Biochemist: A loop tyrosine, with several binder side chains gathered around it, stands out in this site on a Clostridium phosphotyrosine protein phosphatase I domain-containing protein.

The target sequence is: MKVLFVCTGNTCRSPIAEAVFNSLNTDDNITSNSARISIIPGSKISKESAELIYKGLKLDLKNKKAKQIENELLEELYLVLAMTKYVRDHLIKYYKNKIFILSEYVGVGDKIKAPYGGTVSVYKNTYNQIRESVSLLLSKIKKD

The starting minibinder, of 77 residues, is: GMDRPIAVAKKYGVDPDEVIDIFNEIINVVRDGKVSPKEILEGARELFNILNPDPDFLKEVMAAARQVVKDVVEAQQ

Structural biologist: All the structures and binding changes here are computed, not measured. Each mutant is compared with the template, meaning the best design so far.

Biochemist: Does I50→V, in the binder's third helix, make it a weaker binder?

Structural biologist: Not weaker, just about equivalent in the prediction. I50 rests against target Y86, which the shorter valine only grazes, while binder R31 picks up a contact with target K47. The starting design remains the template.

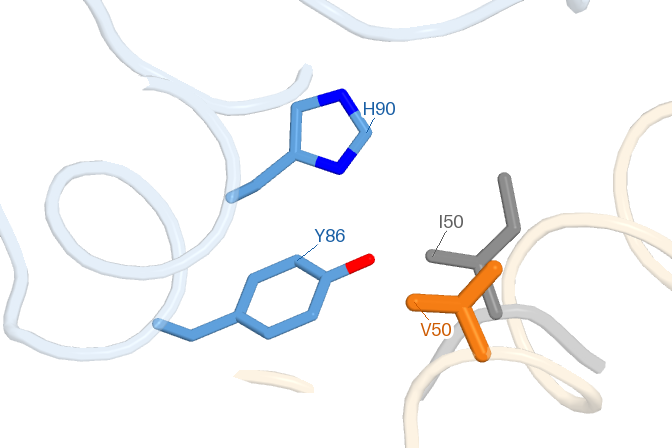
I50→V beside target Y86 and H90, with the old side chain gray, the new one orange and target residues blue. Here and below, any dashes link polar atoms that lie close in one sampled model; a bond that most other predictions lack is treated as absent in the text.

Biochemist: Is L47→V, in the same helix, a gain or a loss?

Structural biologist: A predicted gain. Leucine lies against target S38 and I40. Valine keeps S38, and binder A44 now meets target I40, so perhaps the smaller side chain lets the helix settle against that loop. This mutant becomes the template.

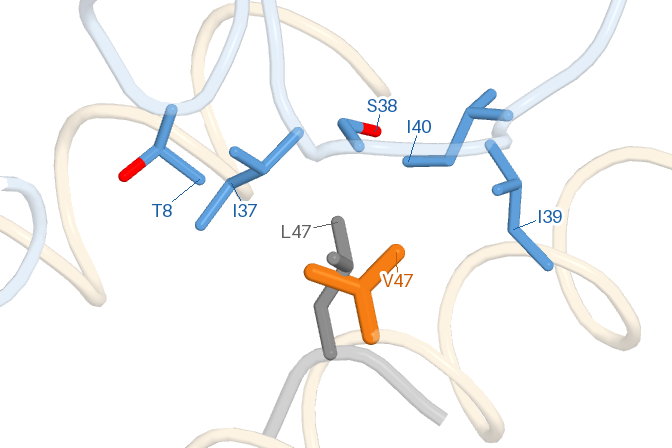
L47→V with target T8, I37, S38, I39 and I40.

Biochemist: With V47 in place, can I50→V be regarded as beneficial?

Structural biologist: No, it is predicted to be detrimental. Here I50 only skims target Y86 and H90. Valine sits against H90, but binder I6 loses target Y116, which may outweigh that. The same swap can fare differently on a different template. I50 stays.

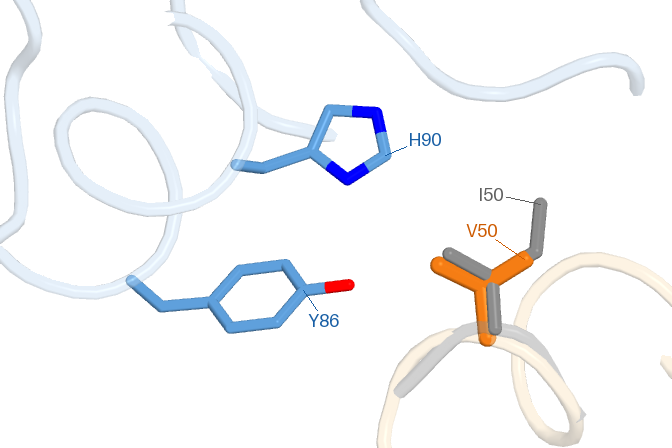
I50→V near target Y86 and H90.

Biochemist: Does E25→L, in the binder's second helix, leave affinity intact?

Structural biologist: No, predicted affinity drops sharply. E25 forms a salt bridge with target R36 and hydrogen bonds with target S38 and S43. Leucine still touches target G9 and I40 but can make none of those polar links, which probably explains the loss.

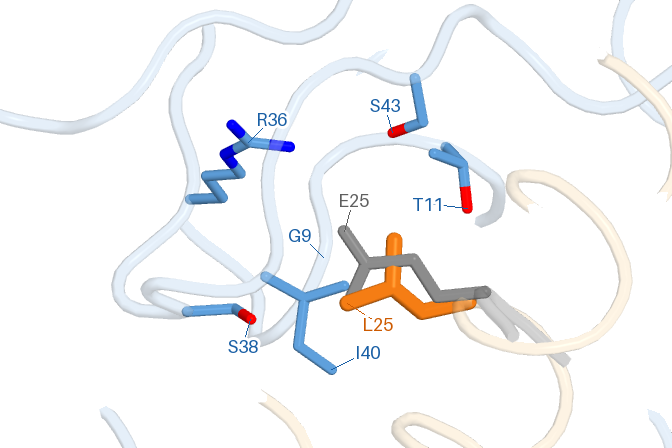
E25→L among target G9, T11, R36, S38, I40 and S43.

Biochemist: Can I order D17→L, earlier in that helix, without worrying about losing binding?

Structural biologist: No, binding is expected to fall steeply. D17 pairs with the positive charges of target R13 and K111 and hydrogen bonds to the backbone of target A114. With leucine the binder shifts, setting the new side chain against target C12, R13, V122, Y123 and T126, while binder M2 and I6 leave target Y116. The new packing apparently cannot replace what is lost.

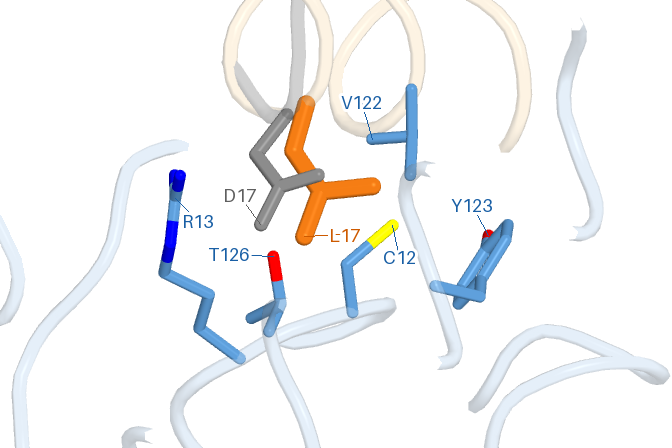
D17→L with target C12, R13, V122, Y123 and T126, the old binder laid onto the new pose.

Biochemist: Do V47→P and A64→V together weaken the binder?

Structural biologist: Yes, it is modelled as weaker. Proline touches target S38 just as valine does, and binder position 64, in the fourth helix, has no lasting target contact either way. The contacts don't explain it. Proline may strain the third helix, but neither swap is tested alone.

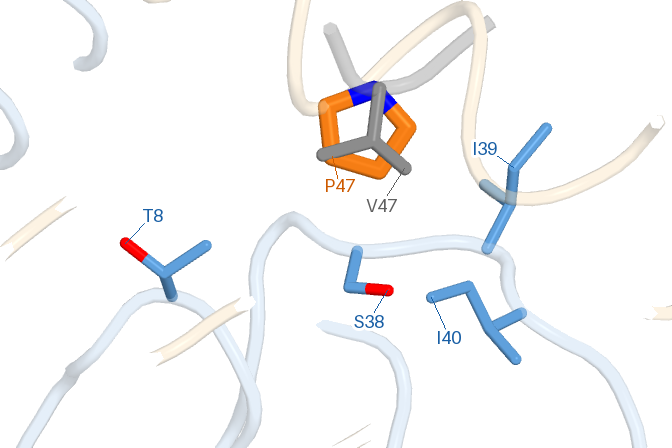
V47→P beside target T8, S38, I39 and I40.

Biochemist: In your view, is M2→L, in the binder's opening loop, a gain or a loss?

Structural biologist: Seemingly neither; the prediction is a wash. Both side chains lean on target Y116. The backbone hydrogen bond from M2 to that tyrosine disappears, apparently at little cost, and the template is unchanged.

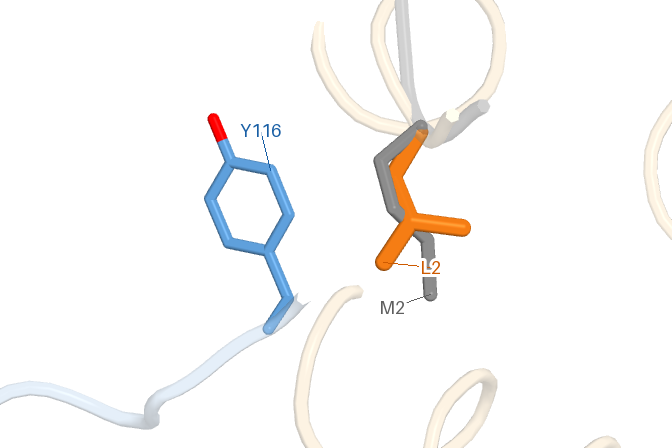
M2→L next to target Y116.

Biochemist: Would E25→Y help the binder engage the target?

Structural biologist: No, it is computed to be very detrimental. Tyrosine fits against target G9, T11, S38 and I40 and hydrogen bonds to the I40 backbone. But glutamate's links to target R36 and S43 are gone, as is the hydrogen bond from binder E18 to target T8. Filling the space seems a poor substitute for the charge.

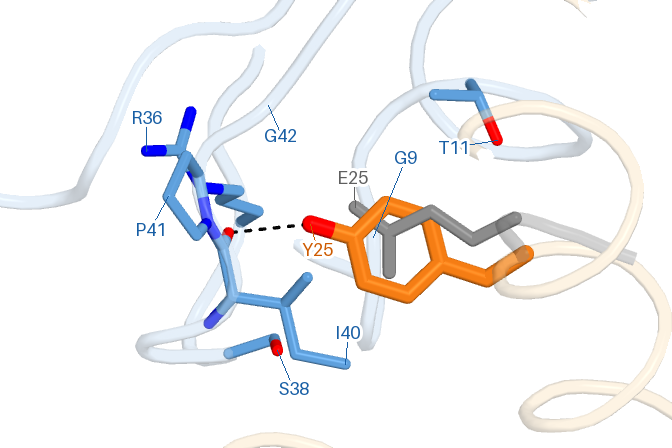
E25→Y among target G9, T11, R36, S38, I40, P41 and G42.

Biochemist: Does affinity survive E46→K, in the third helix?

Structural biologist: No, modelled affinity falls a long way. E46 lies against target I39, whereas lysine finds no stable partner, and binder A44 loses target I40. No salt bridge with the target is broken, so the contacts hardly account for so large an effect, though the charge reversal may contribute.

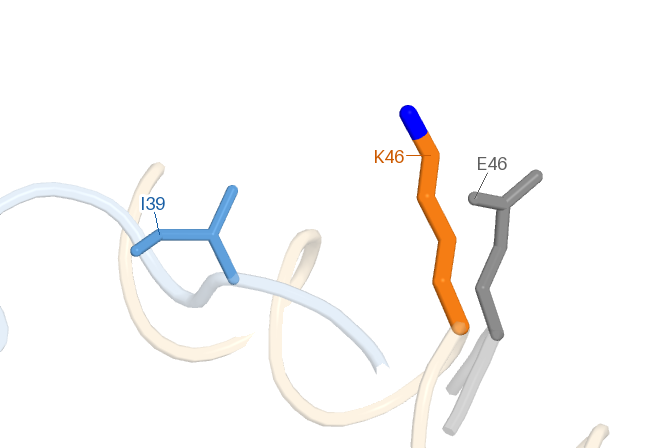
E46→K beside target I39.

Biochemist: Could I order D21→A, in the second helix, without sacrificing binding?

Structural biologist: Yes, binding is predicted to improve. D21 has a salt bridge with target R13 and hydrogen bonds to the backbone of target T8 and G9, while alanine merely brushes target A114 and Y116. But the binder shifts: its E18 takes over target R13 and its D15 reaches target Y86. Binder M2 and I6 release target Y116, and binder D17 releases target K111. A small residue may permit a better overall seating. A21 joins V47 in the template.

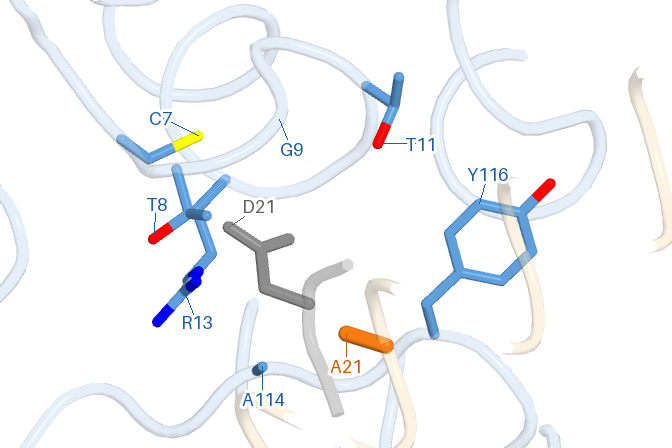
D21→A with target C7, T8, G9, T11, R13, A114 and Y116.

Biochemist: In that new seating, does E25→Y make a weaker binder?

Structural biologist: Yes, far weaker by prediction. E25 still pairs with target R36, hydrogen bonds to target S43 and touches target I40 and Y116. The tyrosine mutant cannot be placed reliably on the target, so I can't describe its contacts.

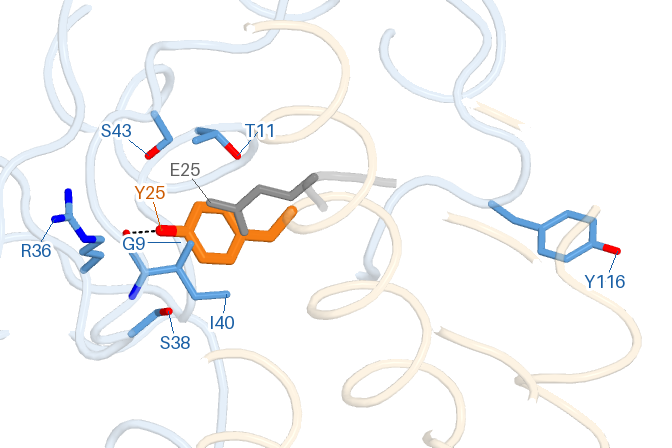
E25→Y with target G9, T11, R36, S38, I40, S43 and Y116.

Biochemist: Is N28→I, a turn further along, a gain or a loss?

Structural biologist: Seemingly a large loss, as modelled. N28 hardly reaches target Y116. Isoleucine makes fuller contact with it, but binder I22 loses target T8 and binder N24 loses target G117. A branched, greasy group here may disturb how the rest of the helix lies.

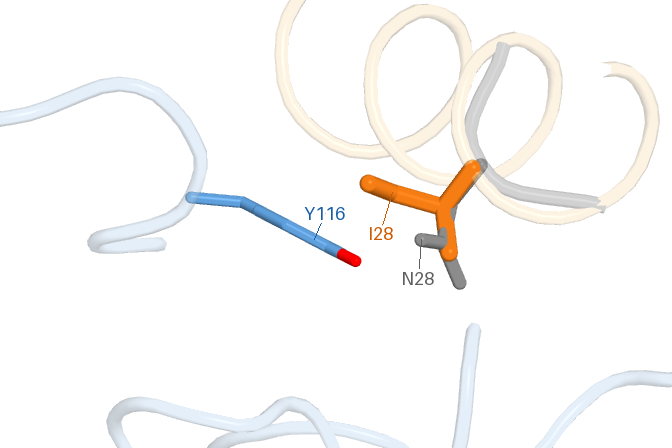
N28→I beside target Y116.

Biochemist: Can N28→D combined with E60→D be considered beneficial?

Structural biologist: Yes, the pair is predicted to be beneficial. D28 rests against target Y116 and hydrogen bonds to it, although binder N24 gives up its bond to that residue's backbone. Binder position 60, in the fourth helix, has no settled target contact before or after. The new hydrogen bond is a plausible cause, but the swaps aren't separated. Both enter the template.

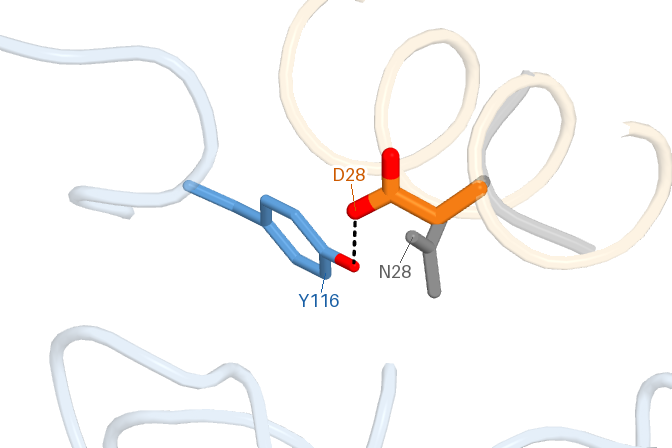
N28→D beside target Y116.

Biochemist: Does E25→D leave affinity intact?

Structural biologist: No, computed affinity drops greatly. Aspartate retains the salt bridge with target R36 and the hydrogen bond to target S43, but lacks glutamate's packing against target I40 and Y116. Binder D28 also loses that tyrosine, despite new contacts elsewhere on the helix. I infer that reach matters here as well as charge.

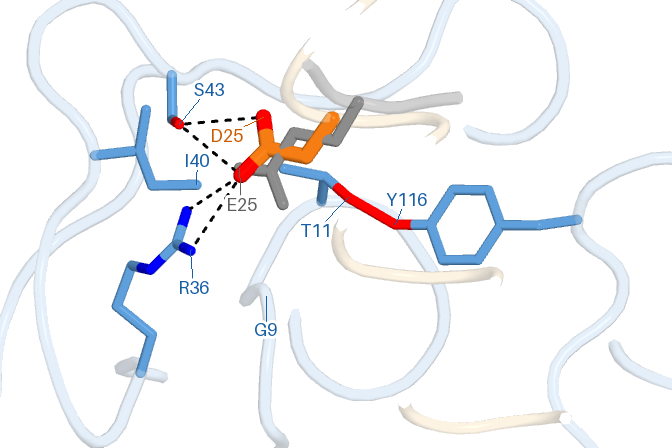
E25→D among target G9, T11, R36, I40, S43 and Y116.

Biochemist: Is E39→D, in the third helix, safe to order?

Structural biologist: Yes, binding is expected to hold steady. Either acid makes only glancing contact with target P41, so length seems to matter little at this edge of the interface. The template keeps E39.

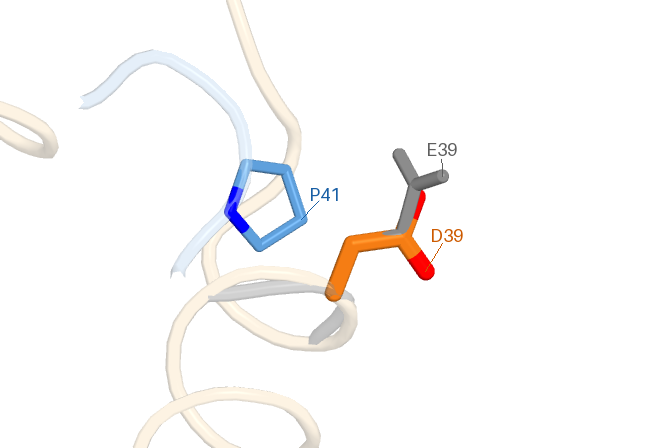
E39→D near target P41.

Biochemist: I wonder whether D15→I together with E18→Q weakens the binder.

Structural biologist: Yes, the prediction is a much weaker binder. D15, in a loop, contacts target Y86 and bonds to it through its own backbone. E18, in the second helix, touches that tyrosine too, hydrogen bonds to target T8 and pairs with target R13. The mutant has no trustworthy placement. Losing the salt bridge could matter, but I can't blame either swap alone.

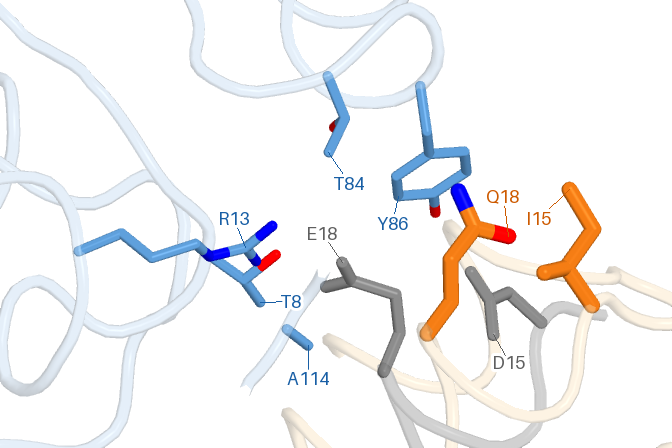
E18→Q and D15→I with target T8, R13, T84, Y86 and A114.

Biochemist: Would you call V29→H, in the second helix, a gain or a loss?

Structural biologist: A heavy predicted loss. Valine sits against target G42. Histidine adds target I40 and a hydrogen bond to target S43, but binder E25 loses its salt bridge with target R36, and binder E18 and I22 lose their links to target T8. The ring seems to win contacts at the expense of more valuable ones.

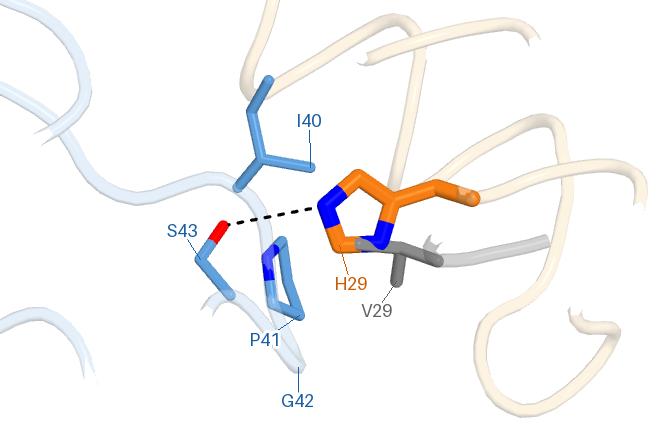
V29→H beside target I40, P41, G42 and S43.

Biochemist: Is I50→M beneficial for engaging the target?

Structural biologist: No, it is modelled as strongly detrimental. I50 now nestles against target I37 and H90. Methionine keeps those and extends to target T8, Y86 and V87, while binder E25 loses target I40. Crowding is possible, but the contacts don't clearly explain such a drop.

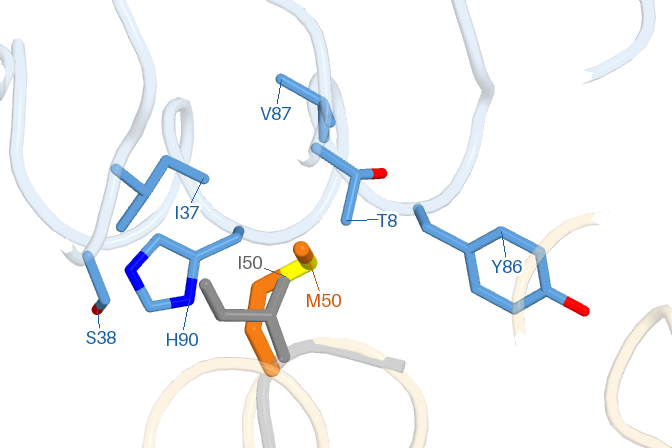
I50→M among target T8, I37, S38, Y86, V87 and H90.

Biochemist: Can I order the reversal A21→D without losing binding?

Structural biologist: No, predicted binding falls substantially. Where alanine lightly touches target A114 and Y116, aspartate presses on both, bonds to the Y116 backbone and regains its salt bridge with target R13. Meanwhile binder E18 loses its hydrogen bond to target T8. The neighbouring acids may compete for the same region, which would also fit the earlier gain with alanine.

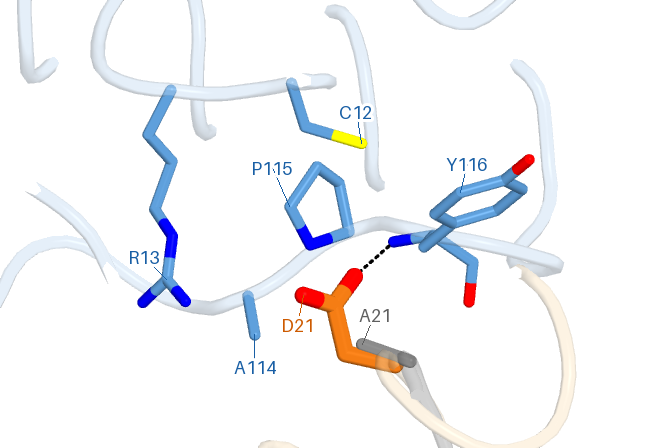
A21→D with target C12, R13, A114, P115 and Y116.

Biochemist: Which design comes out best overall?

Structural biologist: The one carrying L47→V, D21→A, N28→D and E60→D. It is predicted to bind far better than the start, with a confidently modelled interface.

Its sequence is: GMDRPIAVAKKYGVDPDEVIAIFNEIIDVVRDGKVSPKEILEGAREVFNILNPDPDFLKDVMAAARQVVKDVVEAQQ

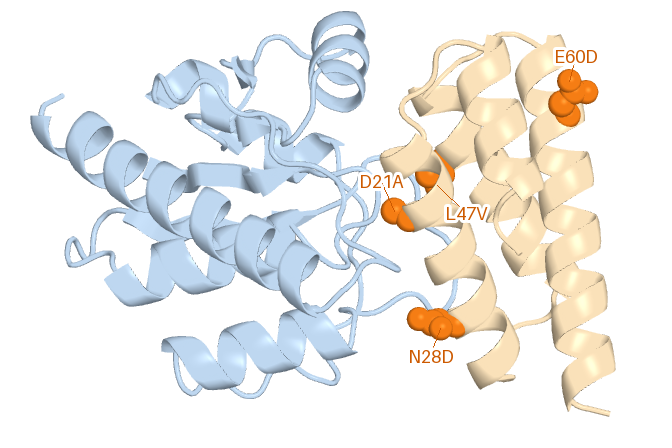
The whole final complex, with the target pale blue, the binder pale orange and side chains that differ from the start as orange spheres.

Biochemist: So what does this target want from a binder?

Structural biologist: The predictions favor carefully placed acids along the binder's second helix. The clearest is glutamate at 25, which reaches target R36 and S43 while lying against target I40 and Y116. Binder E18 engages target R13 and T8, D15 in the preceding loop meets target Y86, and D28 bonds to target Y116, though support for those comes from paired swaps.

Around the acids, they favor compact nonpolar side chains on the binder: alanine at 21, valine at 29 against target G42, valine at 47 against target S38 and I40, and isoleucine at 50 against target I37 and H90. Binder I22, N24, V35 and L51 complete the interface, but their alternatives are untested.

Biochemist: And what should I avoid?

Structural biologist: The predictions argue against leucine, tyrosine or even aspartate at binder position 25, leucine at 17, aspartate at 21, isoleucine at 28 and lysine at 46. They also disfavor histidine at 29 and methionine at 50. Extra contacts at one position can come with losses at others, so judge each swap by what happens across the whole interface.